Q: The target is the bacterial molybdopterin synthase sulfur carrier subunit: MKITVRLFASYREIVGQTRLDVEVPEGATAGDLLRMFVERYPRLGDLAGGTLLAVNRDYAGAETQLRESDEVAFVPPVSGGAGG

The starting design is a 94-residue minibinder: SKEEEKEIRLVQKPARRMKNFVKGPTPDTNMEPEDFKDFMQILKNMYKAVDNSKHPDKQKIKKKLEKIMKELRKKMKEWLKKKGLPLSLLNLLN

Backbone model:
Amino acid sequence: MKITVRLFASYREIVGQTRLDVEVPEGATAGDLLRMFVERYPRLGDLAGGTLLAVNRDYAGAETQLRESDEVAFVPPVSGGAGG
Amino acid sequence: SKEEEKEIRLVQKPARRMKNFVKGPTPDTNMEPEDFKDFMQILKNMYKAVDNSKHPDKQKIKKKLEKIMKELRKKMKEWLKKKGLPLSLLNLLN
């Protein structure tokens, strides 16, 4: 199924795009999607534990199941740590 | 109830993460006004969820969310000044 990913702050800088469409397996969760990005872009690994996940502009947990054409936002942890 | 308590706890962690994001440095030059609108909508959805609960701590949590919304508005104002954009764009957060 196709998911649109929106990237902010350090995610945008590391991935080099503001948004992209990705294919994920049926039944994939928001957490699965984040894990896929960390595997592709290892520099995201330091950010993953504190990332805010949003689905269709609503806050989400890692266990949130995704549906076709969902929009998922990764908002990295900030302050002087990861975003600075 | 346990179900209401669970809903409140599901908001607290994301709210703290949004607070940390908002209090950090303004994100890079690739931000758009619509990004701030999206962040405000996430906060409004958290606020709505807390407001609909009957948890005894809901007023405290609503107050924290209101503070984060105020800080997001301040952050957008600072960003607009930095970018040379009209301050009227703050109306996107209303």
């Amino acid at each position: 199924m196709k998911i649109t990913v929106r990237l902010f702050a350090s995610y945008r800088e590391i991935v080099g795009q503001t948004r992209l469409d990705v294919e994920v397996p049926e039944g994939a969760t928001a957490g699965d999607l984040l894990r896929m990005f960390v595997e592709r872009y290892p520099r995201l690994g330091d950010l993953a534990g504190g990332t805010l996940l949003a689905v269709n502009r609503d806050y989400a947990g890692a266990e949130t199941q995704l549906r076709e054409s969902d929009e998922v936002a990764f908002v990295p942890p900030v302050s002087g740590g990861a975003g600075g | 109830s346990k179900e209401e308590e669970k809903e409140i706890r599901l908001v607290q962690k994301p709210a703290r993460r949004m607070k940390n994001f908002v209090k950090g440095p303004t994100p890079d030059t690739n931000m758009e006004p619509e990004d701030f609108k999206d962040f405000m909508q996430i906060l409004k959805n958290m606020y709505k969820a807390v407001d609909n609960s009957k948890h005894p701590d809901k007023q405290k949590i609503k107050k924290k969310l209101e503070k984060i919304m105020k800080e997001l508005r301040k952050k957008m104002k600072e960003w607009l000044k930095k970018k040379g954009l009209p301050l009227s764009l703050l109306n996107l957060l209303n």

Where do they meet?

A: Binder helices 1 and 2 and their connecting loop cover a nonpolar patch formed by target F8, L52, Y59 and V75, bordered by target R6, R12 and R57. All structures and binding outcomes here are computed, not measured.

Q: What does F21A/M31E/F39I do to the binder?

A: Predicted binding is weaker, so the start remains the running best. Originally, F21 in helix 1 rests against target V75 and V78, F39 in helix 2 meets target F8 and V75, and loop residue M31 grazes target R12. The variant cannot be placed reliably. Losing two aromatic rings may cost packing, but no single swap can be blamed.

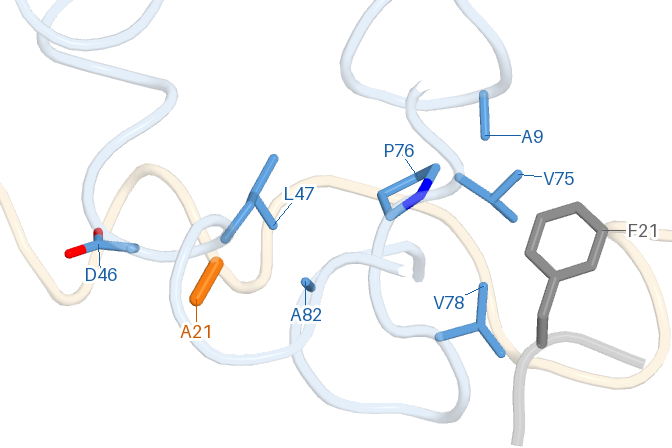
F21A overlaid on the earlier pose, with the old side chain gray, the new one orange and target residues, including V75 and V78, blue. These views use one predicted model apiece and draw its polar contacts as dashes; the discussion ignores those that don't recur across predictions.

Q: And F39L alone?

A: Predicted affinity increases, and F39L is carried forward. Leucine touches target F8 and V75 just as phenylalanine does, while the backbone of binder P25 gains a hydrogen bond to target S79. The smaller nonpolar side chain may let the surfaces settle together better.

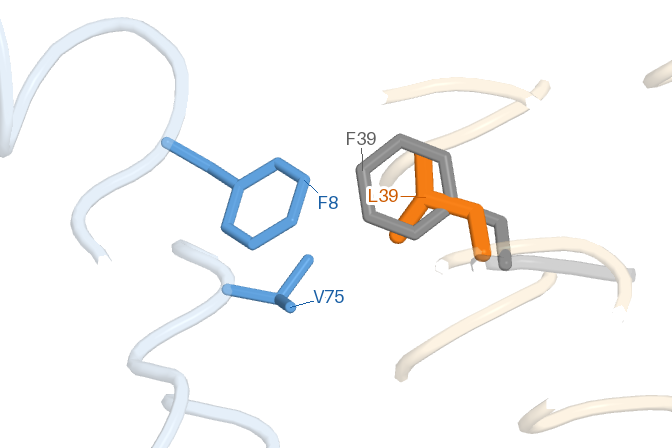
F39L beside target F8 and V75.

Q: What about adding G24T/D38E/I42D?

A: Predicted binding is far weaker, and the swaps are dropped. In the running best, G24 brushes target S79, D38 forms salt bridges with target R6 and R57, and I42 lies against target A54, R57 and Y59. No dependable pose emerges for the variant. Burying a charge in place of I42 is a plausible cost, though this step doesn't isolate it.

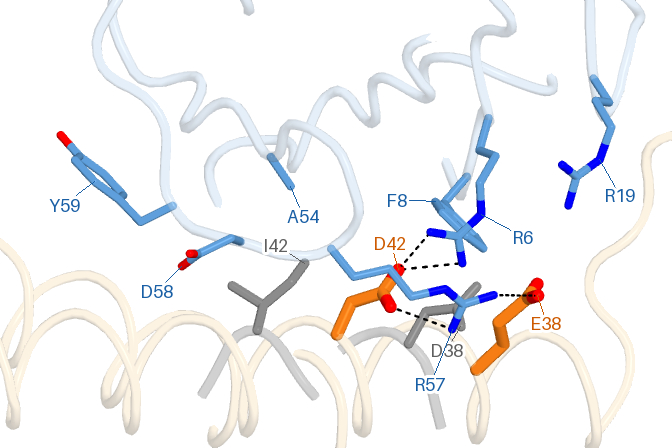
I42D and D38E with target residues including R6, A54, R57 and Y59.

Q: How does L39A fare?

A: Predicted affinity decreases, so leucine stays. Its contacts with target F8 and V75 disappear, presumably because alanine is too short to reach them. New packing between binder P14 and target L52 doesn't make up the difference.

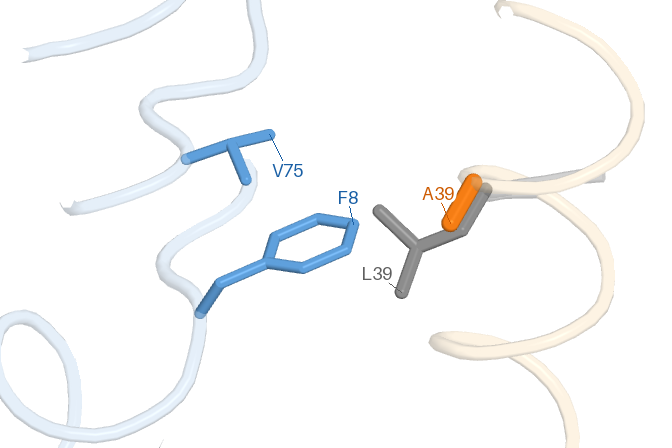
L39A with target F8 and V75.

Q: What happens with M18I/N30D/D38S?

A: There is a large decrease in predicted affinity, and the running best stands. Beforehand, M18 touches target L52, N30 packs against target R12 and hydrogen-bonds to it through the backbone, and D38 pairs with target R6 and R57. Serine cannot form those salt bridges, but the variant's placement is uncertain and any of the swaps could contribute.

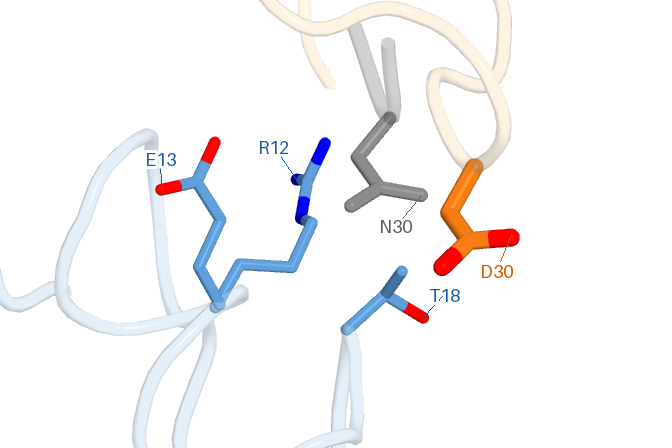
N30D near target R12, E13 and T18.

Q: And V11I, in helix 1?

A: Predicted binding is about the same, and V11 is kept. Both side chains lean on target Y59, so the extra carbon appears to add little.

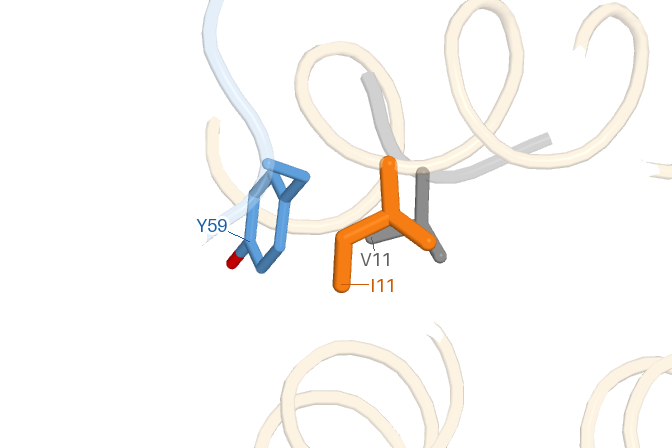
V11I beside target Y59.

Q: What does D35Y do in helix 2?

A: It makes predicted binding weaker, so D35 remains. Aspartate forms salt bridges with target R6 and R12 and touches target F8. Tyrosine trades the bridges for packing against target V75, P76 and V78, plus a hydrogen bond to the P76 backbone. The pose shifts, and binder L39 loses target F8. Charge pairing seems more useful here than added bulk.

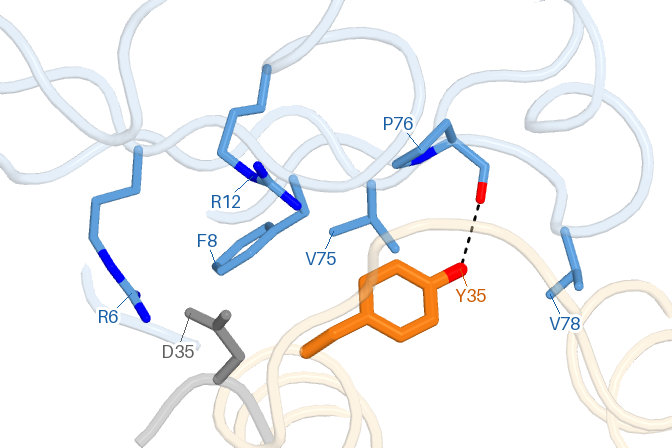
D35Y among target residues including R6, F8, R12 and P76.

Q: How about P25L, in the loop?

A: Predicted binding is stronger, and P25L joins F39L in the running best. The contacts don't explain why. Proline's backbone hydrogen bond to target S79 goes, and leucine finds no lasting partner at this step. Binder N30 also stops packing against target R12, and binder D38 now sits near the like-charged target E71.

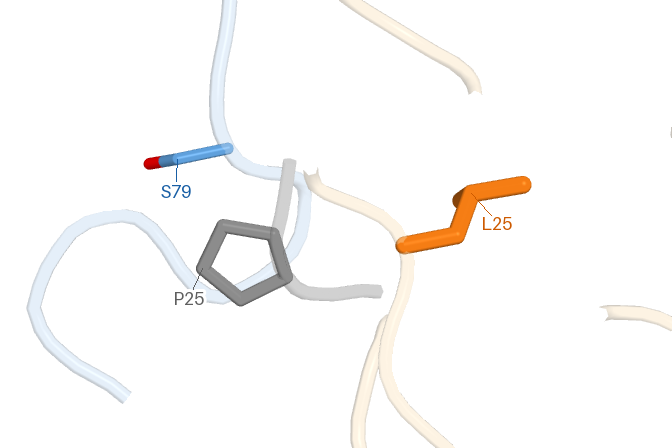
P25L near target S79.

Q: What follows from R17K?

A: Predicted affinity decreases, and arginine is retained. From helix 1, R17 hydrogen-bonds to the backbone of target G49 and T51 while lying along target G50, T51 and L52. Lysine preserves the charge and packing but loses the G49 bond. Arginine's broad guanidinium group is probably better at spanning both backbone sites.

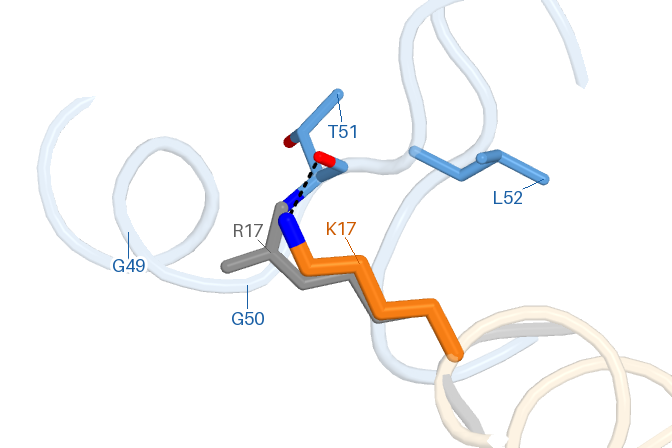
R17K alongside target G49, G50, T51 and L52.

Q: And L39K?

A: Predicted binding is much weaker, leaving the running best unchanged. Leucine sits against target F8, whereas the lysine variant has no trustworthy pose. The likely problem is the cost of stripping water from a charged group to seat it on a nonpolar patch.

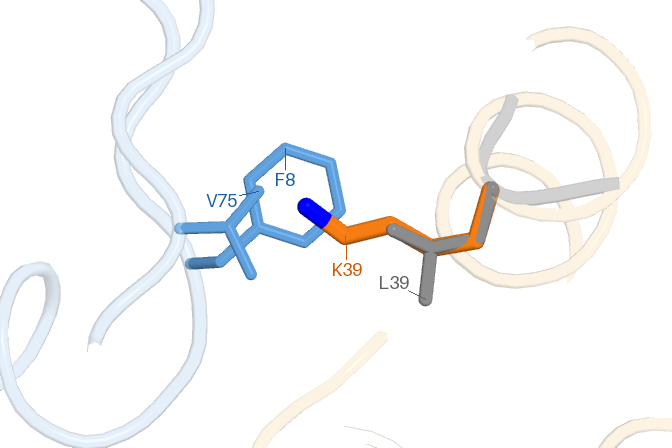
L39K overlaid on the earlier pose, with target F8 and V75.

Q: What is the effect of P14S/E34N/D38R?

A: Predicted affinity increases, and all three swaps are carried forward. In helix 1, P14's packing on target Y59 gives way to glancing contacts from serine, while binder E7 and L10 now engage that ring. N34 gives up glutamate's salt bridges to target R6 and R19, and binder D35 loses its bridge to R6.

In helix 2, R38 exchanges aspartate's bridges to target R6 and R57 for one to target E71, and packs against R6, though both target arginines now bring like charges close. The E71 pairing or fuller coverage of Y59 may outweigh the losses, but the swaps share the credit.

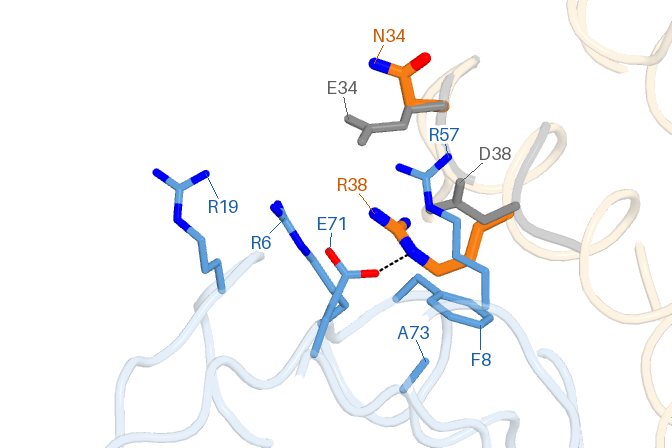
D38R and E34N with target residues including R6, R19, R57 and E71.

Q: Where does M31W/D35E/R38W lead?

A: To far weaker predicted binding, so none is kept. W31 still touches target F8, and E35 preserves the salt bridge to target R12. W38 spreads over target R6, A54, R57, E71 and A73 but cannot pair with E71's charge. Meanwhile, binder T29 and N30 lose contacts with target A9, and N30 loses its hydrogen bond to target R12. Both the disturbed loop and the missing bridge could matter.

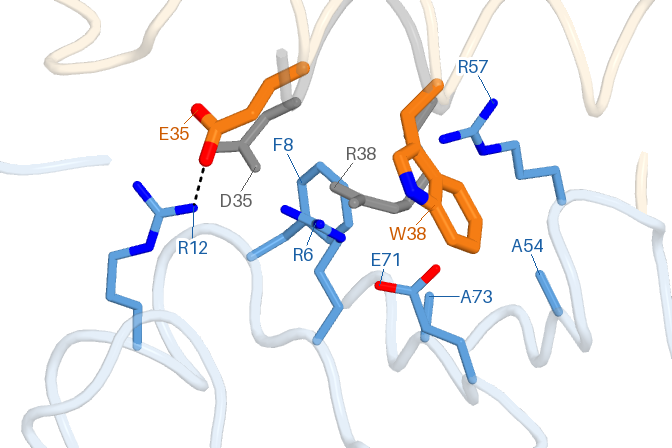
R38W and D35E with target residues including R6, F8, R12 and E71.

Q: What about E7Y, early in helix 1?

A: Predicted affinity decreases, and E7 stays. Glutamate and tyrosine both pack against target Y59 and hydrogen-bond to it, so the contacts leave the difference unexplained.

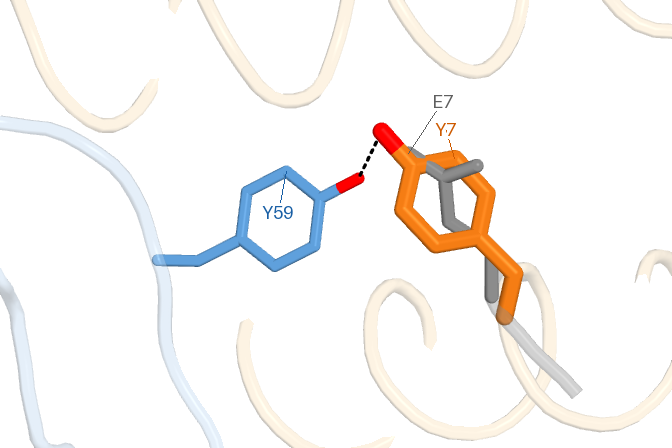
E7Y beside target Y59.

Q: And M76F, in helix 3?

A: This step leaves predicted affinity essentially unchanged, and M76 is retained. Neither side chain makes a persistent contact with the target, consistent with a position outside the interface.

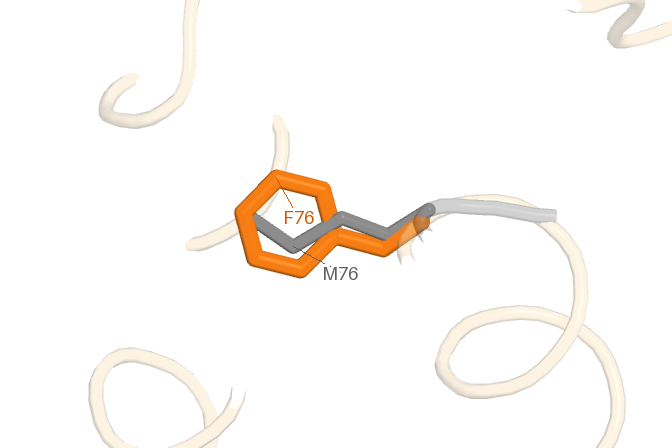
M76F, with no target residue near enough to show.

Q: How does L39P compare?

A: Predicted affinity decreases sharply, so the running best keeps leucine and its packing against target F8 and V75. The variant's position is unresolved. Proline lacks the backbone NH that helical hydrogen bonding needs, so it may distort helix 2 as well as remove that packing.

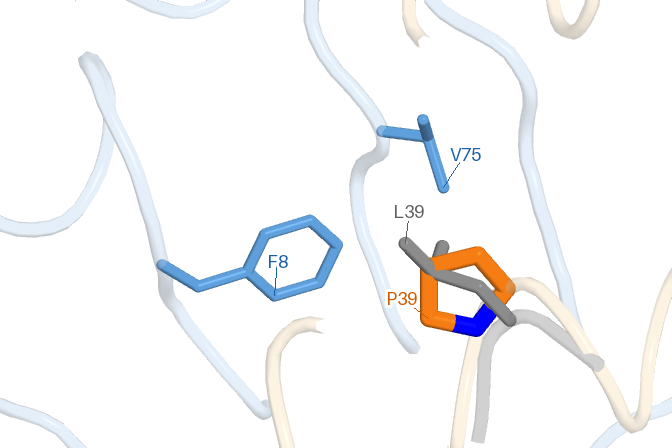
L39P overlaid on the earlier pose, beside target F8 and V75.

Q: What does N45W give?

A: Weaker predicted binding, and the swap is set aside. N45, in helix 2, hydrogen-bonds to the backbone of target R57 and touches target D58. Tryptophan contacts target D58 and Y59 but loses the bond, suggesting that a well-placed amide is worth more here than a large ring.

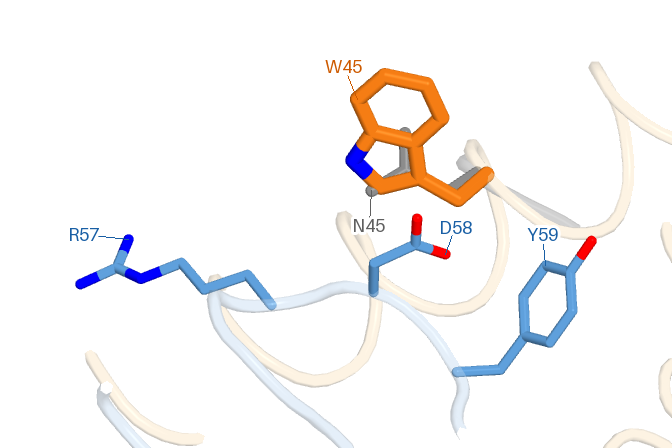
N45W near target R57, D58 and Y59.

Q: And S14Y?

A: Predicted affinity decreases, so S14 remains. Serine only skims target L52, Y59 and A60, while tyrosine presses against them and hydrogen-bonds to the backbone of target L53 and A60. However, binder L10 loses target A60 and G61, and binder R17 stops packing on target T51. The ring may gain its contacts at its neighbours' expense.

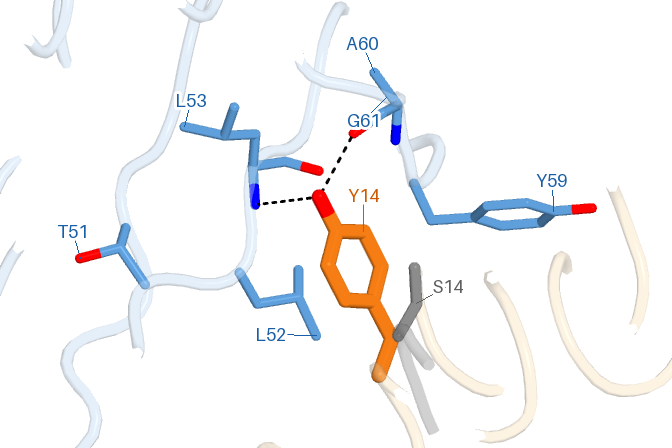
S14Y among target residues including L52, L53, Y59 and A60.

Q: How does F21I turn out?

A: Predicted binding is far weaker, and F21 is kept. Its ring reaches target F8, A9, V75, P76 and S79, whereas isoleucine meets target L52, V75 and P76. Binder T29 also loses target A9, and binder N30 loses target R12. The broad ring may both fill this surface and help position the adjoining loop.

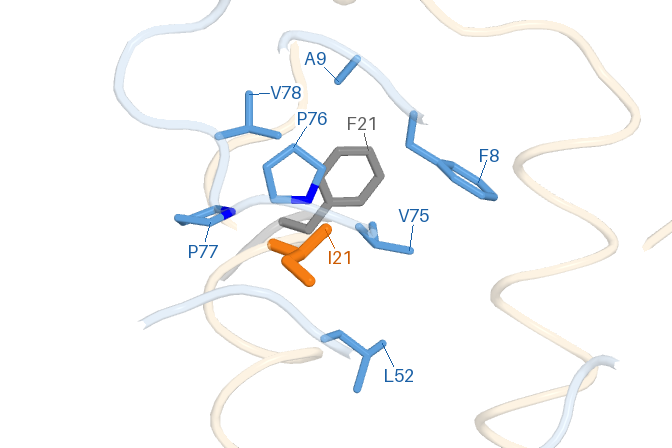
F21I with target residues including F8, A9, L52, V75 and P76.

Q: Which design ranks best overall?

A: The one carrying P14S/P25L/E34N/D38R/F39L. Its predicted binding is far stronger than the start's, and its interface is modelled with confidence. Its sequence is: SKEEEKEIRLVQKSARRMKNFVKGLTPDTNMEPNDFKRLMQILKNMYKAVDNSKHPDKQKIKKKLEKIMKELRKKMKEWLKKKGLPLSLLNLLN

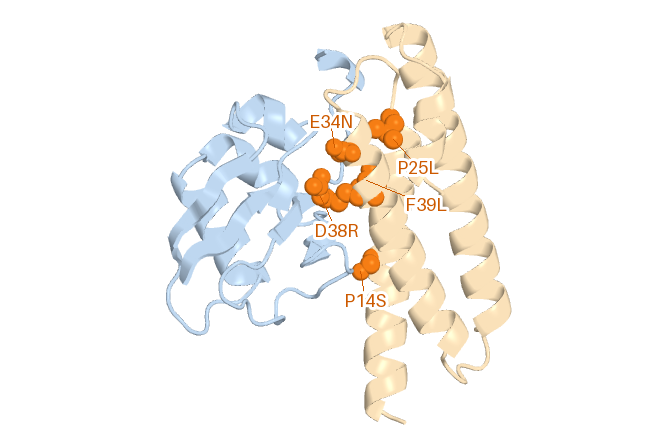
The final complex, with the target pale blue, the binder pale orange and side chains that differ from the start as orange spheres.

Q: What does this target want from a binder?

A: The predictions favor well-fitted nonpolar side chains over target F8 and V75: phenylalanine at binder position 21 and leucine at 39. Binder E7, L10, V11, I42 and M46 surround target Y59, and position 14 does better with serine than tyrosine.

Around that core, they favor specific polar partners: binder R17 for the target backbone at G49 and T51, binder D35 for target R12, and binder N45 for the target R57 backbone. Binder R38 pairs with target E71, though its support comes only from combined swaps. The binder loop's contacts with target A9 and R12 also appear worth preserving.

They disfavor alanine, and especially lysine or proline, at 39, along with isoleucine at 21 and lysine at 17. Large aromatics at 7, 14, 35 and 45 are also best avoided, since those tried lower predicted affinity even when they touch more of the target.